Designing an antibody against a GFA family protein

How does an antibody fit a surface where acidic, basic and oily side chains lie close together? This site on a GFA family protein from Hwanghaeella grinnelliae mixes all three across its strands and loops. No experiments stand behind what follows: both the structures and the binding effects are computed predictions.

Target sequence: MSDDRGGEHKGSCLCGGVRYTITGPLGGVTACHCRQCQKQTGLHFASIGVAFDDFRWDSEATLRRYRSSEKAERGFCCTCGSVLFWRNVMHDEIWITAGTLDQPTGVRIKQNVHTEFAGDFYTLPETTD

Starting antibody Fv: VH: QVQLQQSGAELVRPGTSVKMSCKAAGYTSTDLALGWIKQRPGHGLEWIGDIYIKDGLTNYNEKFKVKATLTADTSSVTAYMQLSSLTSEDSAIYYCTRRLGYAFAYWGQGTLVTVSA VL: DIVMTQSPSSLAMSVGQKVTLSCKSSQSLDEDPFTGIGLAWYQQKPGQSPKMLVYFVSKRASGVPDRFIGSGSGTDFTLTISSVQAEDLADYFCQQDEDFRQTFGAGTKLELK

This is the structural model for those sequences.
Amino acid sequence: MSDDRGGEHKGSCLCGGVRYTITGPLGGVTACHCRQCQKQTGLHFASIGVAFDDFRWDSEATLRRYRSSEKAERGFCCTCGSVLFWRNVMHDEIWITAGTLDQPTGVRIKQNVHTEFAGDFYTLPETTD
Amino acid sequence: QVQLQQSGAELVRPGTSVKMSCKAAGYTSTDLALGWIKQRPGHGLEWIGDIYIKDGLTNYNEKFKVKATLTADTSSVTAYMQLSSLTSEDSAIYYCTRRLGYAFAYWGQGTLVTVSA
Amino acid sequence: DIVMTQSPSSLAMSVGQKVTLSCKSSQSLDEDPFTGIGLAWYQQKPGQSPKMLVYFVSKRASGVPDRFIGSGSGTDFTLTISSVQAEDLADYFCQQDEDFRQTFGAGTKLELK
Repeated sequence: MSDDRGGEHKGSCLCGGVRYTITGPLGGVTACHCRQCQKQTGLHFASIGVAFDDFRWDSEATLRRYRSSEKAERGFCCTCGSVLFWRNVMHDEIWITAGTLDQPTGVRIKQNVHTEFAGDFYTLPETTD
Repeated sequence: QVQLQQSGAELVRPGTSVKMSCKAAGYTSTDLALGWIKQRPGHGLEWIGDIYIKDGLTNYNEKFKVKATLTADTSSVTAYMQLSSLTSEDSAIYYCTRRLGYAFAYWGQGTLVTVSA
Repeated sequence: DIVMTQSPSSLAMSVGQKVTLSCKSSQSLDEDPFTGIGLAWYQQKPGQSPKMLVYFVSKRASGVPDRFIGSGSGTDFTLTISSVQAEDLADYFCQQDEDFRQTFGAGTKLELK
């Protein structure tokens, strides 16, 4: 478990047109329940924050970027629709969709945020730690 | 590994303008933002603004919106700050920064601006 | 704007003593995984650029000794130096970033006797 967190972690969209590598340990997963996250994913947006020095794209071939607000950017695959990330463009970090990581990830959802906006059709995921 | 290389000290007259630079050495991607922070003796640290190199999006501290103009050159991964209508209150060290999340993780060496009649 | 109030303004300590620096925000700082705030601490030695010590309240920057311990929540944040060393002589600043509206505290000067 801990050793899996300290190495390289790879991920991709469903079709493989977007691929990435993360180096070093993965942080805990945050589930965001805001309305934008619901509209983009159909549920909550579970993601892990990664510093750009620890992140690289291995392929951006099908990556499409949507500027959802003045500073916010959301990435998705234009071929298969996988949601890849959210980021604030002024920050040197990227929030990667946990479901796009190759398993095993070694991480769990540690918190739910913006739960006041959670959809009426689901219950909050359980958290650990 | 990434270093922020700032332009040299400036001695300038009141009422003029000055333009300083900050190059993100060792980094080839334009997918980053650089920030600027002012430090005067006795006045602490003041954030001026940030610029996203890739498309030039800026975010200014309201206090500095007229005083400072941030621009960028994507080909050299360099940010510029121009300070206009200089007064003695603009005499300071100006730092270029990069963030890790919300914090200023990397700092340039600073550019000393001295405004003297 | 969120005002960051640091105390004390200056402090003289002996090597080996425990030091606690306070930083209080005028309103609660909430975590937001996308647009939220960072609460960070910086050290600045004379003639040098600031150096990040702690970010996200309690996460130590790379290469920062274990004696630097950040903690806090809500409006009350601290930086503790568990056993002060001679090289810790510096000014210490806290900083918040709520929705890209950064402010810094006025600083605490740590002097060594």

Numbering runs sequentially along each chain rather than by an antibody scheme. Each step mutates the parent, meaning the best design so far.

1. Problem: What follows from heavy A33T, where the alanine rests against target Met90? Solution: A predicted loss, and the parent stays. No reliable binding pose emerges, but the branched threonine may be too bulky beside the methionine.

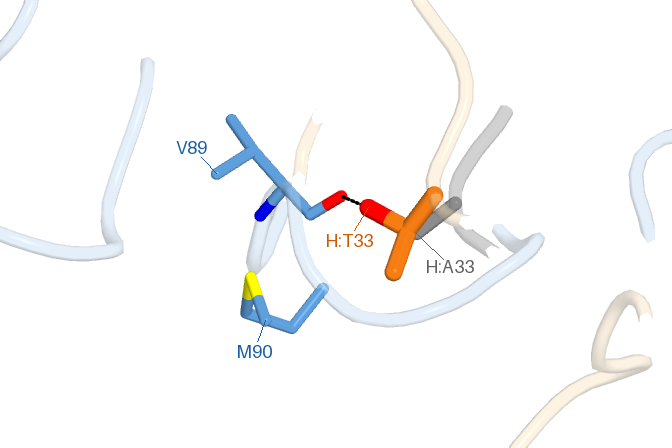
Heavy A33T near target Val89 and Met90, with the old side chain gray, the new one orange and target residues blue. Each close-up shows one of several predicted models, with close polar atoms joined by dashes; some don't hold up in repeat predictions, and the text doesn't count them.

2. Problem: Heavy Asp50 grazes target Met90, while heavy Tyr52 hydrogen-bonds to target Arg87 and lies against Val89. How does heavy D50E + Y52L fare? Solution: It comes out behind in the prediction and is dropped. Its placement is uncertain. Leucine cannot make tyrosine's hydrogen bond, though either mutation could be responsible.

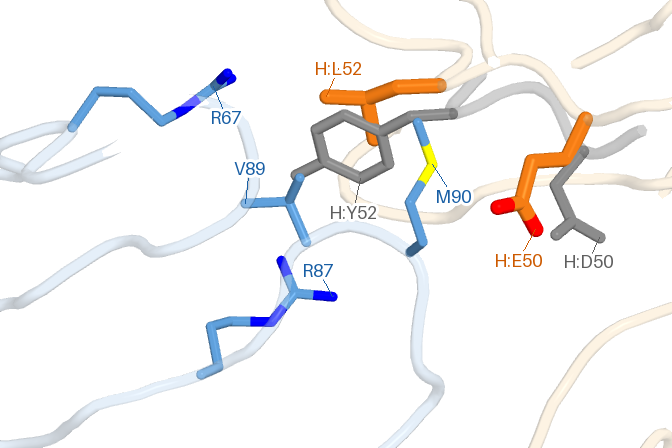
Heavy D50E + Y52L with target Arg67, Arg87, Val89 and Met90.

3. Problem: What about heavy Y52W + L100H, replacing that same tyrosine and a leucine that touches target Ala51? Solution: This is a poorer predicted binder and is set aside. Its contacts cannot be trusted, so crowding by tryptophan and a poor fit for polar histidine remain guesses.

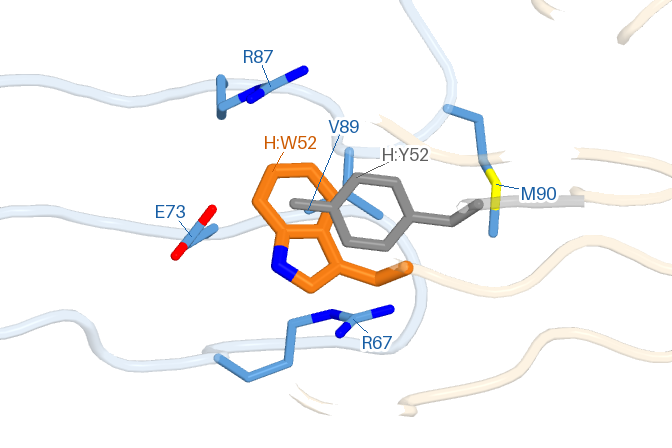
Heavy Y52W with target Arg67, Glu73, Arg87, Val89 and Met90.

4. Problem: Light Phe34 nestles against target Cys32, Phe45, Trp86 and Trp95. What does light F34I do? Solution: The prediction is about level, and the parent stays. Isoleucine only brushes target Gln111. The contacts do not explain why losing so much packing costs so little.

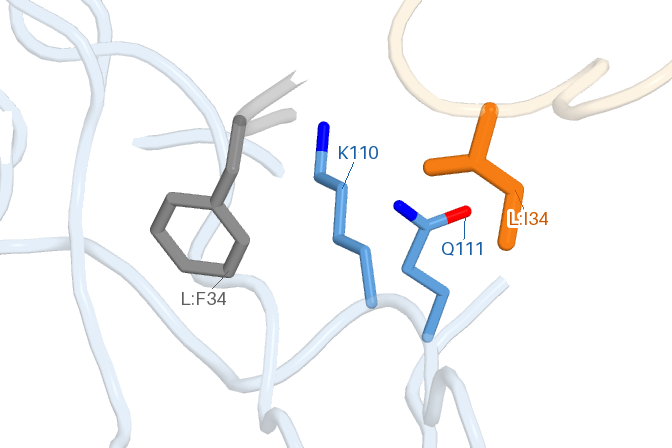
Light F34I near target Lys110 and Gln111, with the parent overlaid on the new pose.

5. Problem: Heavy Tyr27 and Thr58 lightly touch target Phe52 and Met90, respectively. How does heavy Y27G + T58V compare? Solution: The pair is computed to be unfavorable and is discarded. No dependable pose is found. These residues may support the antibody's own loop shapes.

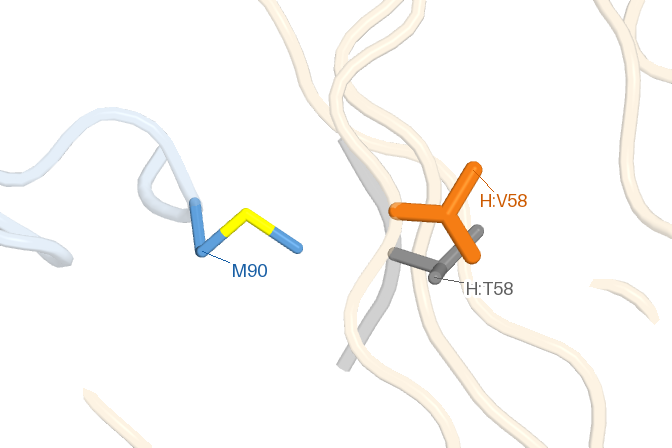
Heavy T58V beside target Met90.

6. Problem: Heavy Lys54 sits near another positive charge, target Arg65. What comes of heavy K54R? Solution: A predicted gain, making this the parent. The like charges remain close, but the new arginine lies against Arg65, perhaps because flat guanidinium groups can stack. Heavy Asp31 trades its salt bridge with target Arg87 for a backbone hydrogen bond, and light Phe34 leaves target Phe45 and Trp86 and meets Thr30.

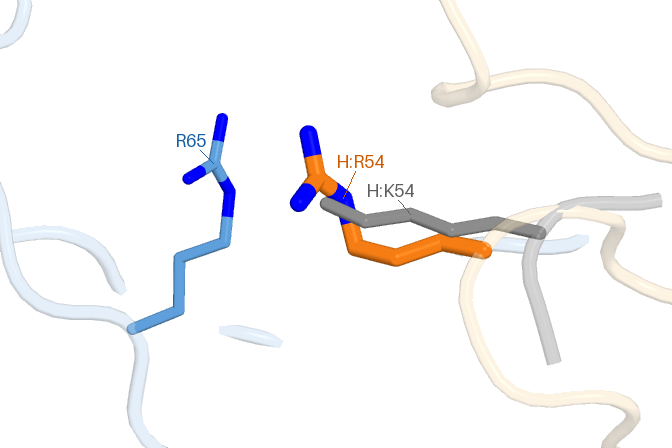
Heavy K54R beside target Arg65.

7. Problem: Heavy Arg54 leans on target Arg65, and heavy Tyr102 on target His91. Where does heavy R54Y + Y102H land? Solution: Far behind in the prediction, so the parent stands. The complex cannot be modelled with confidence, and disrupted packing at either position could be the cause.

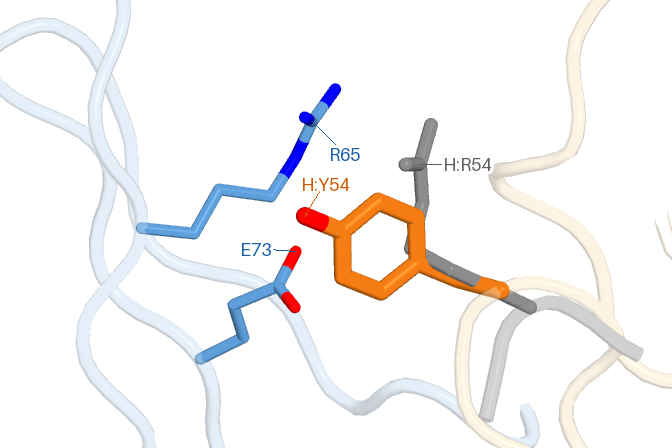
Heavy R54Y with target Arg65 and Glu73.

8. Problem: Heavy Asp55 forms a salt bridge with target Arg67. Light Pro33 touches target Val113 and hydrogen-bonds through its backbone to Gln111. What does heavy D55S + light P33Y bring? Solution: A large predicted loss, and neither is kept. The pose is unresolved, but removing a charge pair or a loop-stiffening proline could be costly.

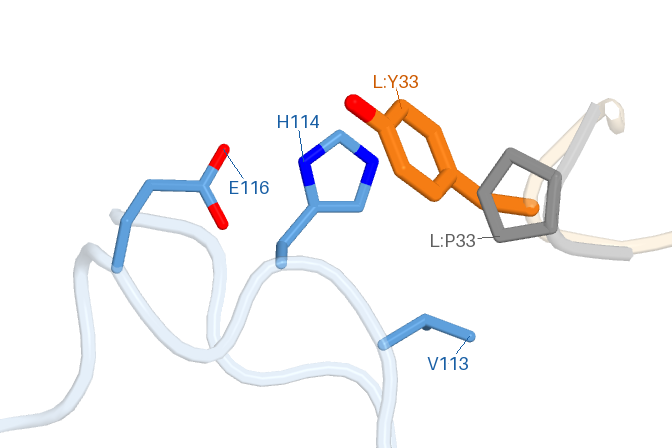
Light P33Y with target Val113, His114 and Glu116.

9. Problem: Light Phe34 now contacts target Thr30, Cys32 and Trp95. How does light F34D do? Solution: It is a poorer predicted binder and is dropped. Aspartate hydrogen-bonds to Thr30 and still touches Trp95. Since isoleucine is tolerated in the earlier parent, the likely cost is a charge in a largely nonpolar patch, more than the missing ring.

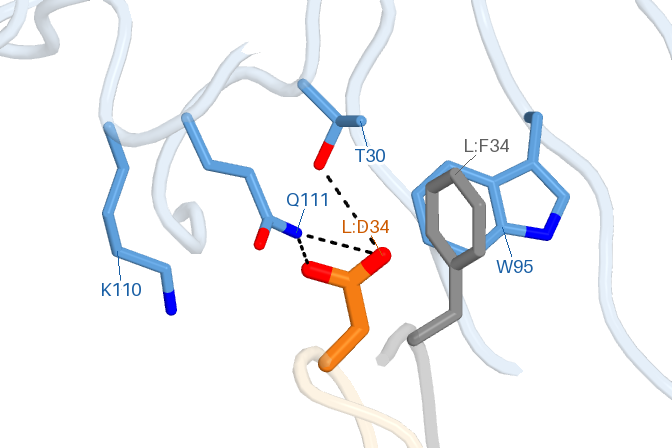
Light F34D near target Thr30, Trp95, Lys110 and Gln111, with the parent overlaid on the new pose.

10. Problem: In this parent, heavy Tyr27 hydrogen-bonds to target Asp53, and heavy Leu100 skims target Ala51, Asp92 and Glu93. What results from heavy Y27K + L100Y? Solution: The pair comes out ahead in the prediction and is carried forward. Tyr100 settles against Ala51, Lys27 hardly reaches Asp53, and heavy Tyr52 regains its hydrogen bond to target Arg87. Fuller packing or a positive charge near acidic residues may help, but the effects cannot be separated.

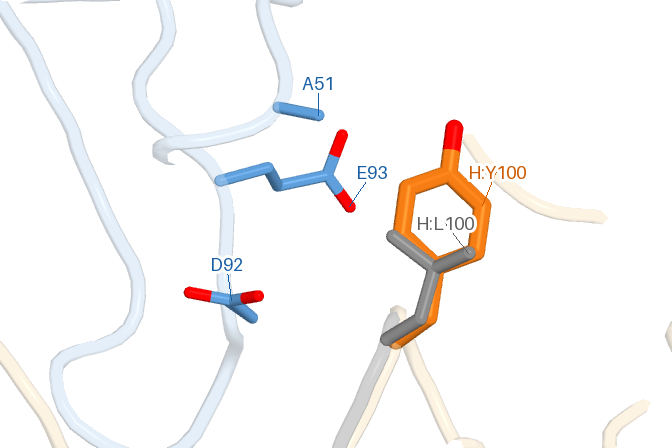
Heavy L100Y with target Ala51, Asp92 and Glu93.

11. Problem: Heavy Gly101 makes a backbone hydrogen bond to target His91, and light Phe34 contacts target Thr30, Cys32, Trp95 and Val113. What about heavy G101W + light F34Y? Solution: This is a far better predicted binder and becomes the parent. Trp101 spreads over target Gly49, Val50, Ala51, Glu93 and Trp95, and its backbone hydrogen-bonds to Asp92. Light Tyr34 exchanges target Cys32 for His114. Heavy Arg99 also engages target Met90 and His91, and heavy Tyr100 reaches target Asp53. The indole plausibly fills space that glycine leaves empty, though neither mutation is tested alone.

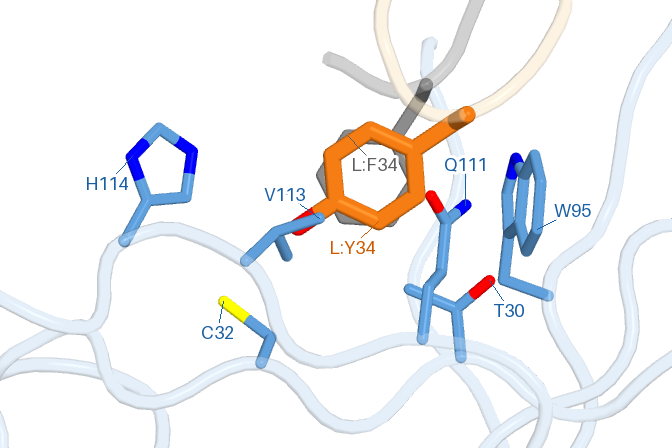
Light F34Y with target Thr30, Cys32, Trp95, Gln111, Val113 and His114.

12. Problem: Heavy Arg54 lies against target Arg65, and the backbone of light Pro33 hydrogen-bonds to target Gln111. How does heavy R54Y + light P33N fare? Solution: It is computed to be strongly unfavorable, and the parent stays. Tyr54 still touches Arg65, but Asn33 has no lasting contact. Despite new hydrogen bonds elsewhere, heavy Tyr100 loses its packing with target Asp53, and heavy Trp101 loses target Val50 and its backbone pairing with Asp92. The antibody may sit slightly differently.

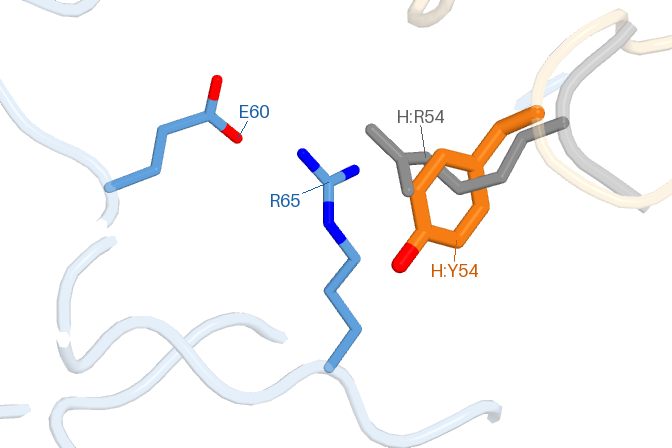
Heavy R54Y with target Glu60 and Arg65.

13. Problem: Heavy Arg98 forms salt bridges with target Asp53 and Asp92, while heavy Tyr102 rests on target His91. What does heavy R98Y + Y102D do? Solution: It falls far behind in the prediction and is discarded. Tyr98 hydrogen-bonds to Asp92, and Asp102 to His91, but the salt bridges vanish and Asp102 approaches target Glu93. Heavy Trp101 also loses its bonds to Asp92. This acidic patch probably disfavors the shift toward negative charge.

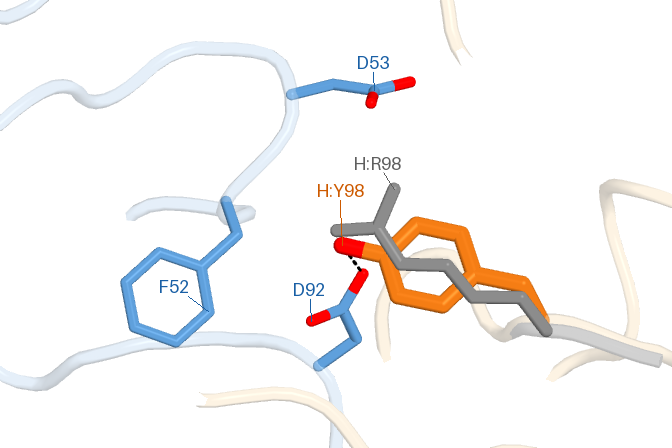
Heavy R98Y with target Phe52, Asp53 and Asp92.

14. Problem: What if heavy R98G + Y102I replaces those same partners of target Asp53, Asp92 and His91? Solution: The predicted loss is large, and the parent remains. No trustworthy pose appears. Glycine cannot form salt bridges, a likely cost, although the tyrosine ring is again lost too.

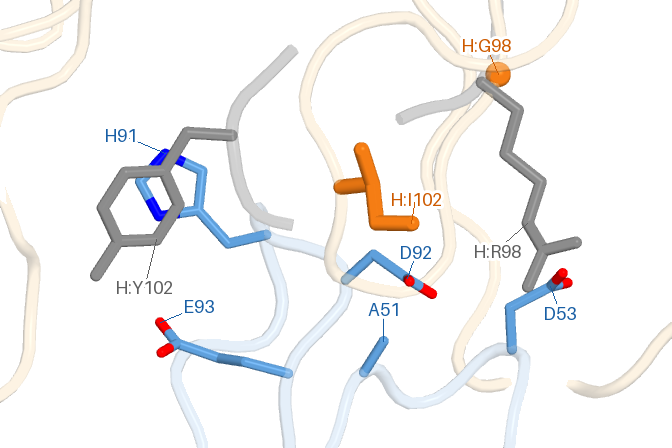
Heavy R98G + Y102I overlaid on the parent's pose, with target Ala51, Asp53, His91, Asp92 and Glu93.

15. Problem: Heavy Asp55 pairs with target Arg67, while heavy Tyr100 covers target Ala51 and Asp53 and hydrogen-bonds to Asp54. How does heavy D55S + Y100E compare? Solution: It is a much poorer predicted binder and is not kept. Ser55 scarcely meets Arg67. Glu100 still touches Ala51 but brings negative charge near Asp53, and backbone bonds to target Asp92 rearrange. Both the lost salt bridge and the repulsion may contribute.

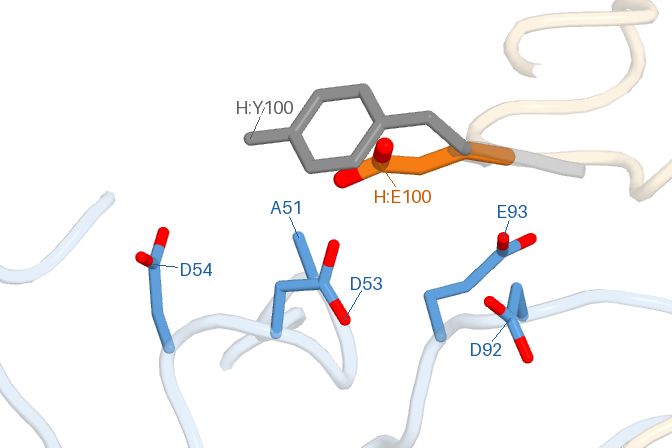
Heavy Y100E with target Ala51, Asp53, Asp54, Asp92 and Glu93.

The best design comes from step 11 and carries heavy Y27K + K54R + L100Y + G101W with light F34Y. It is a far better predicted binder than the start, with a confidently modelled interface.

Final sequence: VH: QVQLQQSGAELVRPGTSVKMSCKAAGKTSTDLALGWIKQRPGHGLEWIGDIYIRDGLTNYNEKFKVKATLTADTSSVTAYMQLSSLTSEDSAIYYCTRRYWYAFAYWGQGTLVTVSA VL: DIVMTQSPSSLAMSVGQKVTLSCKSSQSLDEDPYTGIGLAWYQQKPGQSPKMLVYFVSKRASGVPDRFIGSGSGTDFTLTISSVQAEDLADYFCQQDEDFRQTFGAGTKLELK

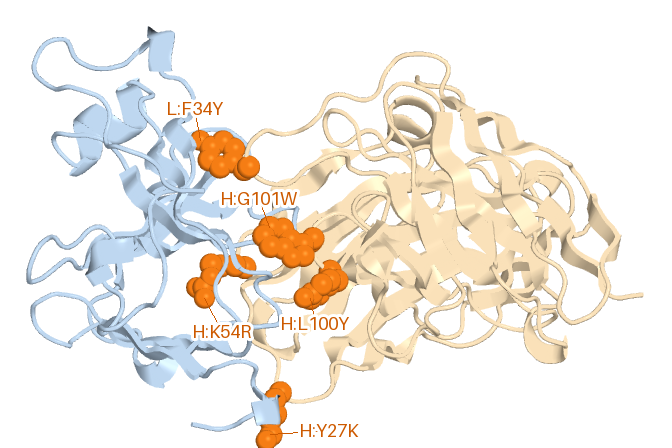
The final complex, with the target pale blue, the antibody pale orange and mutated side chains as orange spheres.

What does this target want? The predictions favor a heavy CDR3 combining positive charge with aromatic bulk: Arg98 between target Asp53 and Asp92, Tyr100 and Trp101 around target Ala51, and Tyr102 on target His91. Elsewhere on the heavy chain, they favor small Ala33 by target Met90, Tyr52 on target Val89, Arg54 against target Arg65, and acidic Asp55 opposite target Arg67. Light position 34 suits an uncharged, largely nonpolar side chain, with Pro33 kept beside it.

The predictions disfavor acids at heavy 100, heavy 102 and light 34, and removal of the salt bridges at heavy 55 and 98. Only heavy 33, heavy 54 and light 34 are probed singly, so the other preferences are inferred from paired mutations.